Designing a minibinder against a PRC-barrel domain protein

The target was a PRC-barrel domain protein from Bacillaceae, and the sequence used may represent a single domain of it.

Target sequence: MRTFSLLKGLPVYELKSGEKIGDIYDLNISSSGIVKGILIKNGDFFRKSYMIRIENITDFGLDGVMVQDKKVLEPINSPDYTLEHKQSLTGKMIMSNKGDKLGLLEDVYFLEEMGTIVGYELTDGFFSDITEGKRVVKTADPPAIGKDAIIVNVKTT

The binder was a 64-residue miniprotein that faced the target with two helices.

Starting binder sequence: SPRAHATYEEMSAIFELLDEVLEEAEKNGKSTDGPILAFKEAINSGMPADEVEAMLERLKKAAQ

Backbone model:
Amino acid sequence: MRTFSLLKGLPVYELKSGEKIGDIYDLNISSSGIVKGILIKNGDFFRKSYMIRIENITDFGLDGVMVQDKKVLEPINSPDYTLEHKQSLTGKMIMSNKGDKLGLLEDVYFLEEMGTIVGYELTDGFFSDITEGKRVVKTADPPAIGKDAIIVNVKTT
Amino acid sequence: SPRAHATYEEMSAIFELLDEVLEEAEKNGKSTDGPILAFKEAINSGMPADEVEAMLERLKKAAQ
Repeated sequence: MRTFSLLKGLPVYELKSGEKIGDIYDLNISSSGIVKGILIKNGDFFRKSYMIRIENITDFGLDGVMVQDKKVLEPINSPDYTLEHKQSLTGKMIMSNKGDKLGLLEDVYFLEEMGTIVGYELTDGFFSDITEGKRVVKTADPPAIGKDAIIVNVKTT
Repeated sequence: SPRAHATYEEMSAIFELLDEVLEEAEKNGKSTDGPILAFKEAINSGMPADEVEAMLERLKKAAQ
């Protein structure tokens, strides 16, 4: 299991050459709430942005992410969502399927194998006297991502 | 198993235990930021699920 906040800024290496191919700056999240891949900035002249699909990541290391070959770099086409950039999800209201406001999205917890989101890290941004409480809400079902809120199914058990 | 990534069932149990830690901290007027950071560092380092559970039990006690 991984979180975006601890992946952000990590280098990506090509195992074939030992070359650093870029730095992680965001996630590409599908409309069904699955992490499709990581977004990287290349270290070359123009610092172009690329996507790497999660299935093409060889290993998630402590100090870097590994891919077999830089052929896995894709252009960013028609992005669904990101956490911090275009169509950003960070700071959106998370609501339960029962209509309860759960908090504002801070981070996602996902499984490396398929990019399944299994938890949401939330902040309470509504009260000036409650400024530092973070919570984590687990989920097993796809969210409904809308313009104004993300609706999540909350397990009662 | 050391180095094994936790299964969905193991992750579900770990999240339930984390929720208990955070509820106890809130109840006692303690910040939840420390426990959450410790949890995130443990899972990103590839800590085995049973070691994460043991760490969370210690954090729950400390939050009391």

The site brought together the target's N-terminal segment, from Met1 to Leu6, and several strands and loops from later in its chain. It offered nonpolar surface at Met1, Tyr109, Leu111, Val118 and Val136, positive charges at Lys134, Arg135 and Lys138, and negative charges at residues including Asp107 and Glu121.

Each variant carried one substitution in the binder and was compared with the working design, meaning the best design up to that point. All structures and binding effects were computed, and only experiments could confirm them.

1. Ile36 to Glu, in the binder's second helix, was predicted to diminish binding. The isoleucine had rested against target Lys134 and Val136, whereas the glutamate variant could not be placed reliably on the target. A nearby lysine might seem to invite an acid, but much of a lysine side chain is hydrocarbon. Together with the valine, it probably formed a surface better suited to a nonpolar partner. Ile36 was retained.

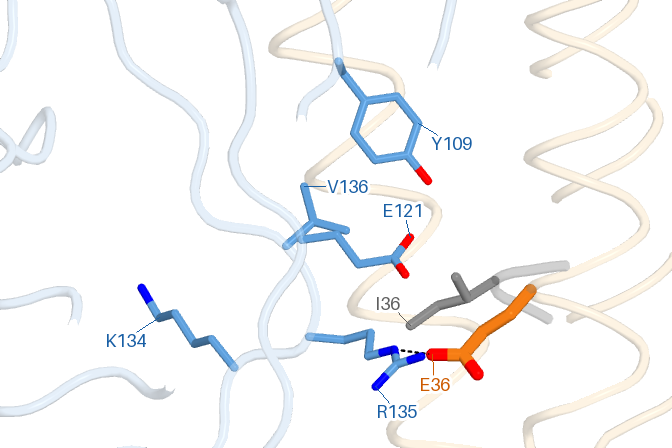
Binder Ile36 to Glu is shown near target Lys134, Arg135 and Val136, with the old side chain in gray, the new one in orange and target residues in blue. The close-ups each come from a single predicted structure, whose polar contacts are dashed; some don't hold up in repeat predictions, and the text doesn't count them.

2. Phe15 to Asp, in the first helix, was predicted to be severely damaging. The aromatic ring had lain among target Met1, Tyr109, Val118, Val136 and Lys138, and with aspartate no dependable binding arrangement emerged. A small, charged side chain would be expected to leave much of this space empty and to pay a high price for shedding water in such nonpolar surroundings. The phenylalanine stayed.

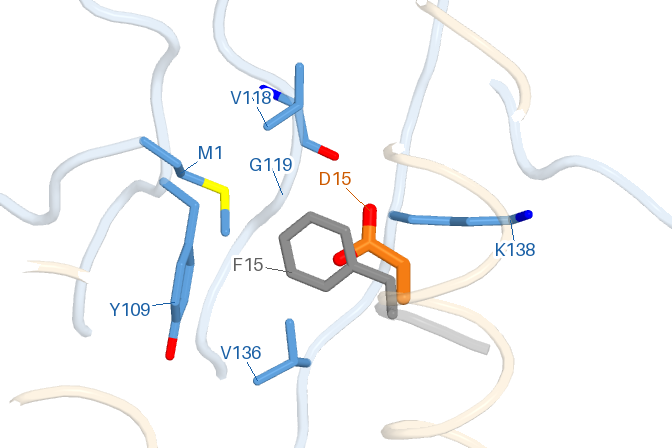
Binder Phe15 to Asp is laid onto the earlier design's pose, among target Met1, Tyr109, Val118, Val136 and Lys138.

3. His5 to Thr, in the loop before the first helix, left predicted binding about the same. Neither side chain kept up a contact with the target. Elsewhere, binder Tyr8 lost its hydrogen bond to the backbone of target Thr139, which suggested that this bond contributed little. The substitution was not carried forward.

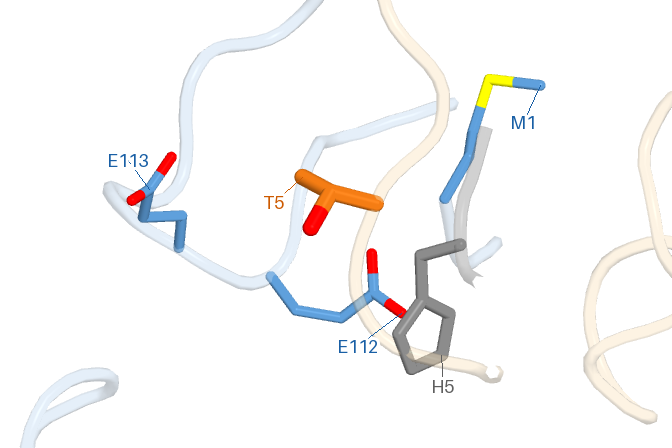
Binder His5 to Thr is shown with target Met1, Glu112 and Glu113.

4. With Lys40 to Ile, in the second helix, the variant was expected to be a far weaker binder. The lysine had lain along target Thr3 and Tyr109, donated a hydrogen bond to Ser5 and formed salt bridges with Asp107 and Glu121. The variant's position on the target was uncertain. Isoleucine offers hydrocarbon surface but lacks lysine's reach and charged tip, so loss of the polar network was the likely cause. Lys40 was kept.

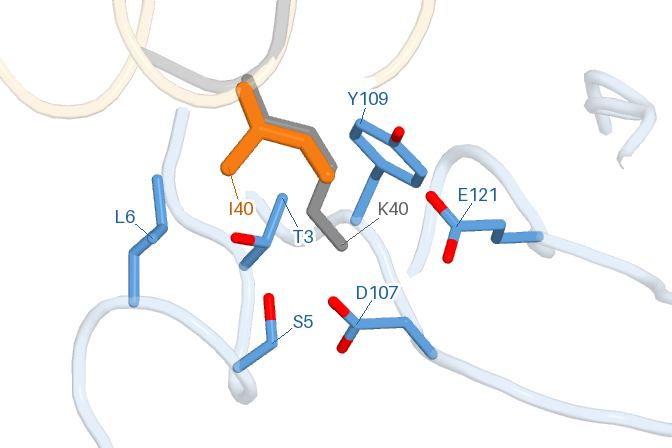
Binder Lys40 to Ile is laid onto the earlier design's pose, beside target Thr3, Ser5, Asp107, Tyr109 and Glu121.

5. Asp33 to Arg, also in the second helix, was predicted to be damaging. The aspartate had only grazed target Lys134, while the arginine formed a salt bridge with target Glu132. However, binder Tyr8 lost both its packing against target Val118 and its hydrogen bond to the Thr139 backbone. That hydrogen bond had also disappeared in variant 3 without evident cost, so the lost packing or the charge reversal near target Lys134 seemed a more plausible explanation. Asp33 remained.

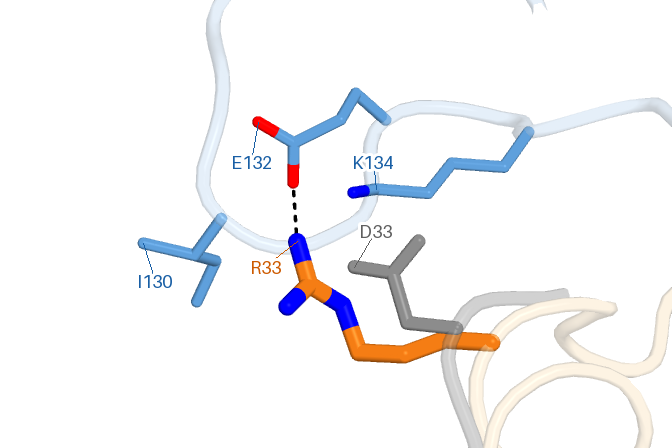
Binder Asp33 to Arg is shown near target Ile130, Glu132 and Lys134.

6. His5 to Lys was predicted to be tolerated, with no clear gain or loss. Like histidine and threonine, lysine at this loop position found no lasting partner on the target. A hydrogen bond appeared between binder Asn44 and target Arg2 without shifting the outcome. The starting sequence was still the working design.

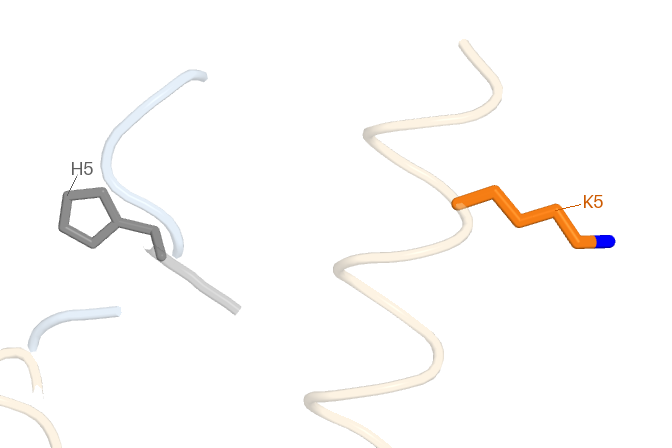
Binder His5 to Lys is shown with the old binder laid onto the new pose and no target residue close enough to draw.

7. Glu23 to Asp, in the first helix, was predicted to boost binding. The glutamate had made only marginal contact with target Arg135, but the aspartate formed a salt bridge with it, and binder Glu26 also came to lie against that arginine. Both acids carry the same charge, so the benefit probably came from geometry, with the shorter side chain placing its carboxylate more suitably. Asp23 entered the working design.

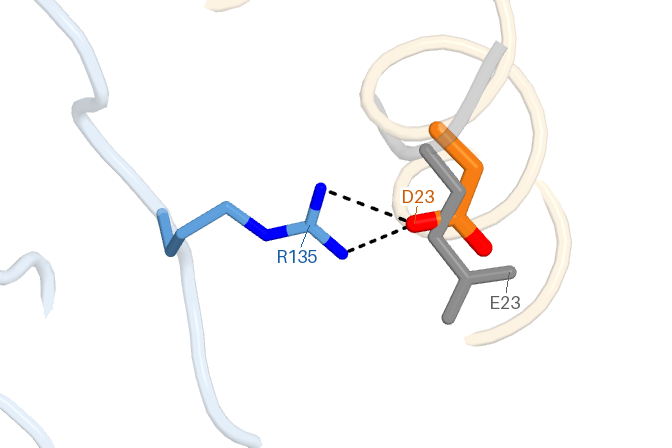
Binder Glu23 to Asp is shown beside target Arg135.

8. Glu16 to Asp, earlier in the same helix, gave what was expected to be a stronger binder. The glutamate had both packed against target Lys138 and formed a salt bridge with it, and the aspartate kept only the salt bridge. These contacts alone did not explain the gain, although a shorter side chain may give up less freedom of movement when it pairs with a charge. Asp16 was carried forward.

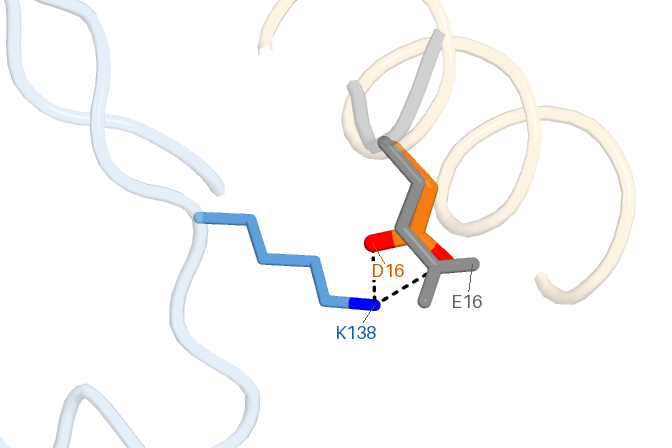
Binder Glu16 to Asp is shown beside target Lys138.

9. Met11 to Ile, in the first helix, was predicted to be advantageous. Methionine had leaned on target Met1, whereas isoleucine settled against target Leu111 and Val118. The position remained nonpolar but changed partners, and the branched, less flexible side chain may have fitted this hydrophobic patch more snugly. Ile11 joined Asp16 and Asp23 in the working design.

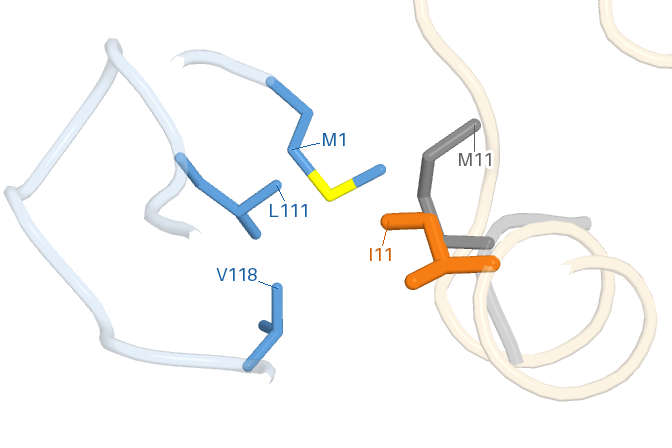
Binder Met11 to Ile is shown with target Met1, Leu111 and Val118.

10. Leu17 to Phe made no appreciable difference to predicted binding. Although this position lay in the first helix among interface residues, neither side chain engaged the target consistently, so the larger ring apparently had nothing there to cover. Binder Asn44 gained some packing against target Arg2, with no evident benefit. Leu17 was left in place.

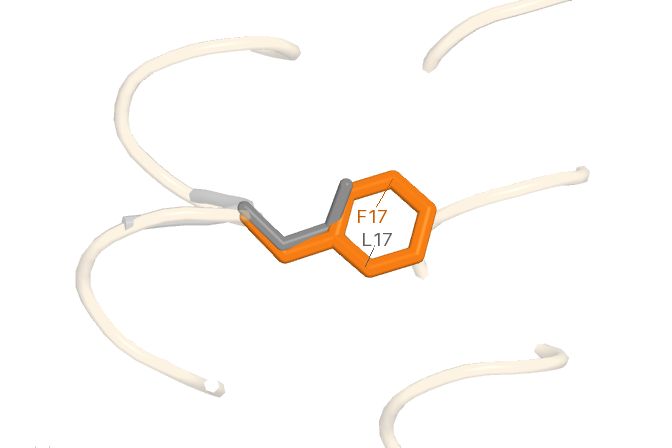
Binder Leu17 to Phe is shown with no target residue near enough to draw.

11. Asn44 to Phe, in the second helix, was predicted to be tolerated but no better. The asparagine had hydrogen bonded to target Arg2 and touched Leu6. Phenylalanine preserved the backbone hydrogen bond to Arg2 and spread across target Arg2, Leu6, Leu7, Gly61 and Leu62. The broader nonpolar contact may simply have offset the loss of side-chain hydrogen bonding. The working design kept Asn44.

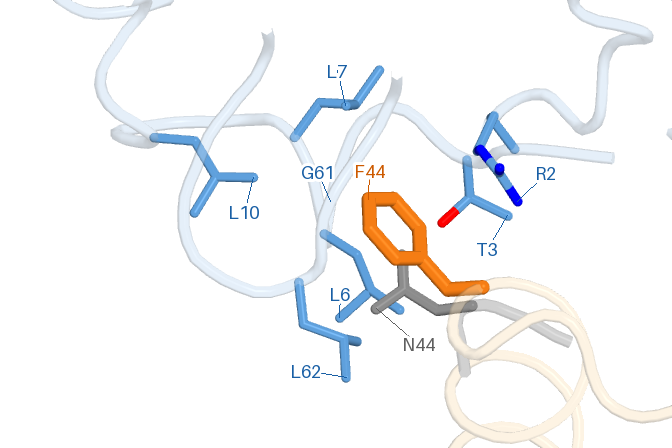
Binder Asn44 to Phe is shown among target Arg2, Leu6, Leu7, Gly61 and Leu62.

12. Leu22 to Trp, in the first helix, was predicted to diminish binding. Both side chains lay against target Arg135, but with tryptophan present, binder Asp23 lost its salt bridge to that arginine, and binder Glu26 lost both its salt bridge and its packing there. The bulky indole probably disturbed the arrangement that let these acids reach their partner. Leu22 was retained.

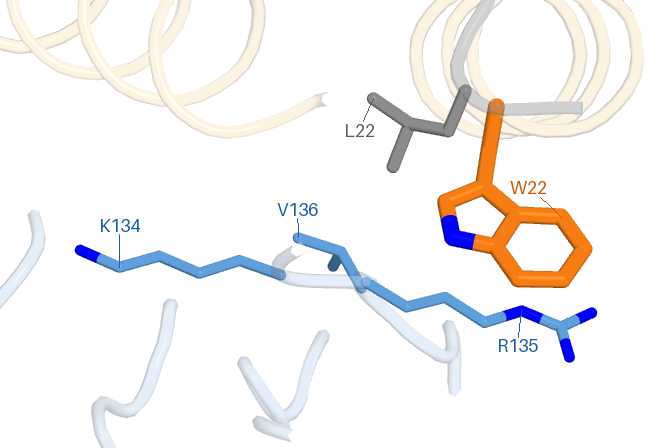
Binder Leu22 to Trp is shown near target Lys134, Arg135 and Val136.

13. Phe15 to Asp, now made in the design carrying Ile11, Asp16 and Asp23, was again expected to give a far weaker binder. The ring had still occupied the space among target Met1, Tyr109, Val118, Val136 and Lys138, and without it the complex could not be modelled with confidence. The substitutions adopted since variant 2 evidently could not make up for its removal, and Phe15 stayed.

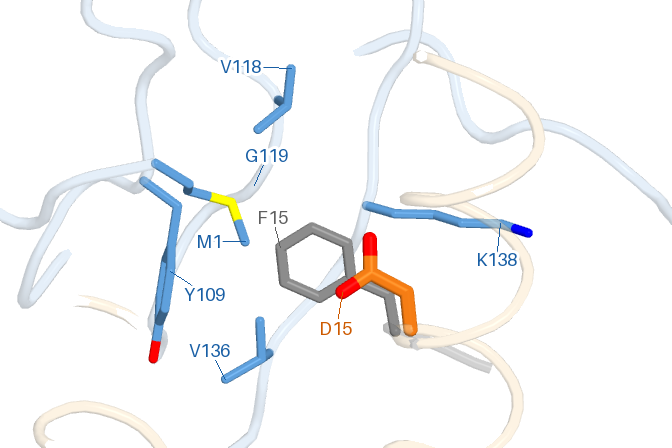
Binder Phe15 to Asp is overlaid on the earlier design's pose, with target Met1, Tyr109, Val118, Val136 and Lys138 around it.

14. Ser45 to Tyr, in the second helix, was predicted to be essentially neutral. Serine had scarcely reached target Leu62, while the tyrosine ring rested against it. This isolated contact may have buried too little surface to matter, and the substitution was not adopted.

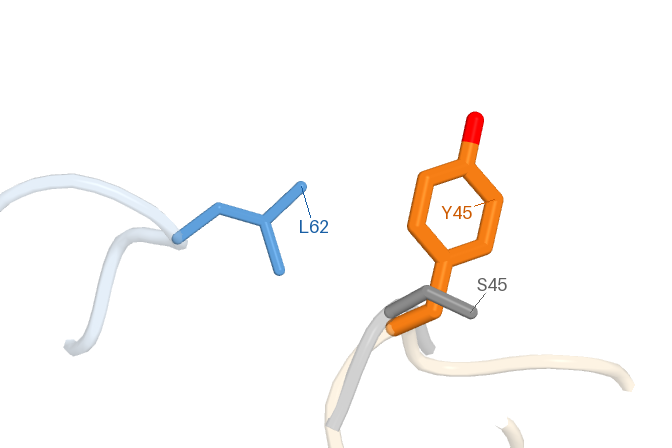
Binder Ser45 to Tyr is shown beside target Leu62.

15. Ala6 to Tyr, in the binder's N-terminal loop, was predicted to boost binding. Alanine had made no persistent contact, whereas tyrosine lay against target Met1, a favorable kind of pairing between an aromatic ring and methionine. Binder His5 also gained a hydrogen bond to target Glu113, while binder Asn44 lost its backbone hydrogen bond to target Arg2. The ring may have helped anchor the loop to the target, outweighing that loss. Tyr6 was carried forward.

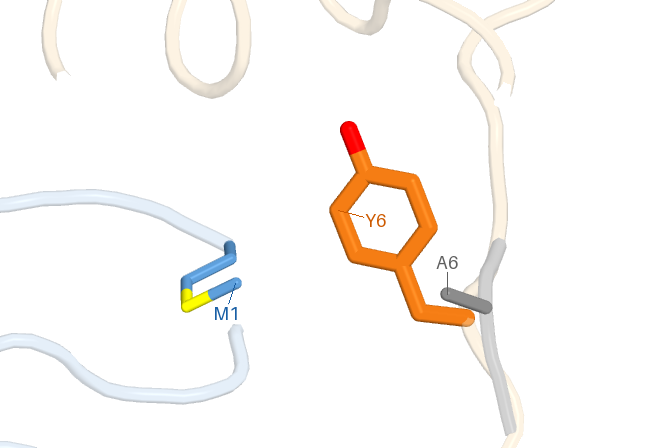
Binder Ala6 to Tyr is shown beside target Met1.

16. With Glu26 to Asn, in the first helix, predicted binding stayed about level. The glutamate had touched target Glu132 and Arg135 and formed a salt bridge with the latter, while asparagine touched target Gly133 instead. Binder Phe15 gained contact with target Gly119, binder Leu22 met target Val136, and binder Asp33 formed a salt bridge with target Lys134. Against this, binder Ile36 lost contact with target Arg135 and Val136. The gains and losses appeared to cancel, and Glu26 was kept.

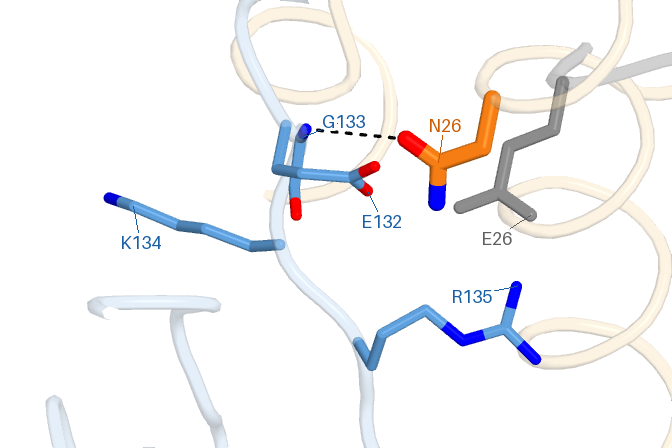
Binder Glu26 to Asn is shown near target Glu132, Gly133, Lys134 and Arg135.

The best design overall was variant 15, which combined Ala6 to Tyr, Met11 to Ile, Glu16 to Asp and Glu23 to Asp. It was expected to be a far stronger binder than the starting design, and its interface was modelled with confidence.

Final binder sequence: SPRAHYTYEEISAIFDLLDEVLDEAEKNGKSTDGPILAFKEAINSGMPADEVEAMLERLKKAAQ

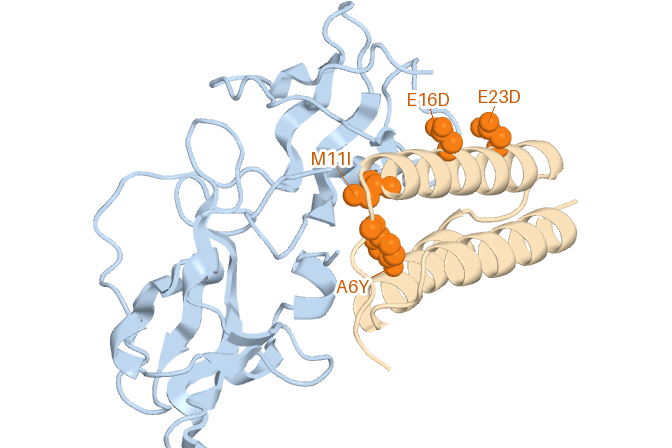
The whole final complex is shown with the target in pale blue, the binder in pale orange and the side chains that differ from the start as orange spheres.

Taken together, the predictions favored a binder built around two anchors. One was the aromatic ring of Phe15, set among target Met1, Tyr109, Val118 and Val136. The other was the long, positive side chain of Lys40, reaching target Ser5, Asp107 and Glu121. They also favored branched nonpolar residues at binder positions 11 and 36, facing target Leu111 and Val118 and target Lys134 and Val136 respectively, and a tyrosine at position 6 against target Met1. Binder Leu18, Phe39 and Ile43 added to the modelled nonpolar surface, although no variant tested them.

Opposite target Lys138 and Arg135, the predictions preferred aspartate to glutamate at binder positions 16 and 23, with a moderately sized leucine at position 22. They were largely indifferent to the substitutions tried at binder positions 5, 17, 26, 44 and 45, even when these added contacts. They disfavored an acid in place of binder Phe15 or Ile36, isoleucine in place of Lys40, arginine at position 33, and a bulky tryptophan at position 22 beside the salt bridges to target Arg135.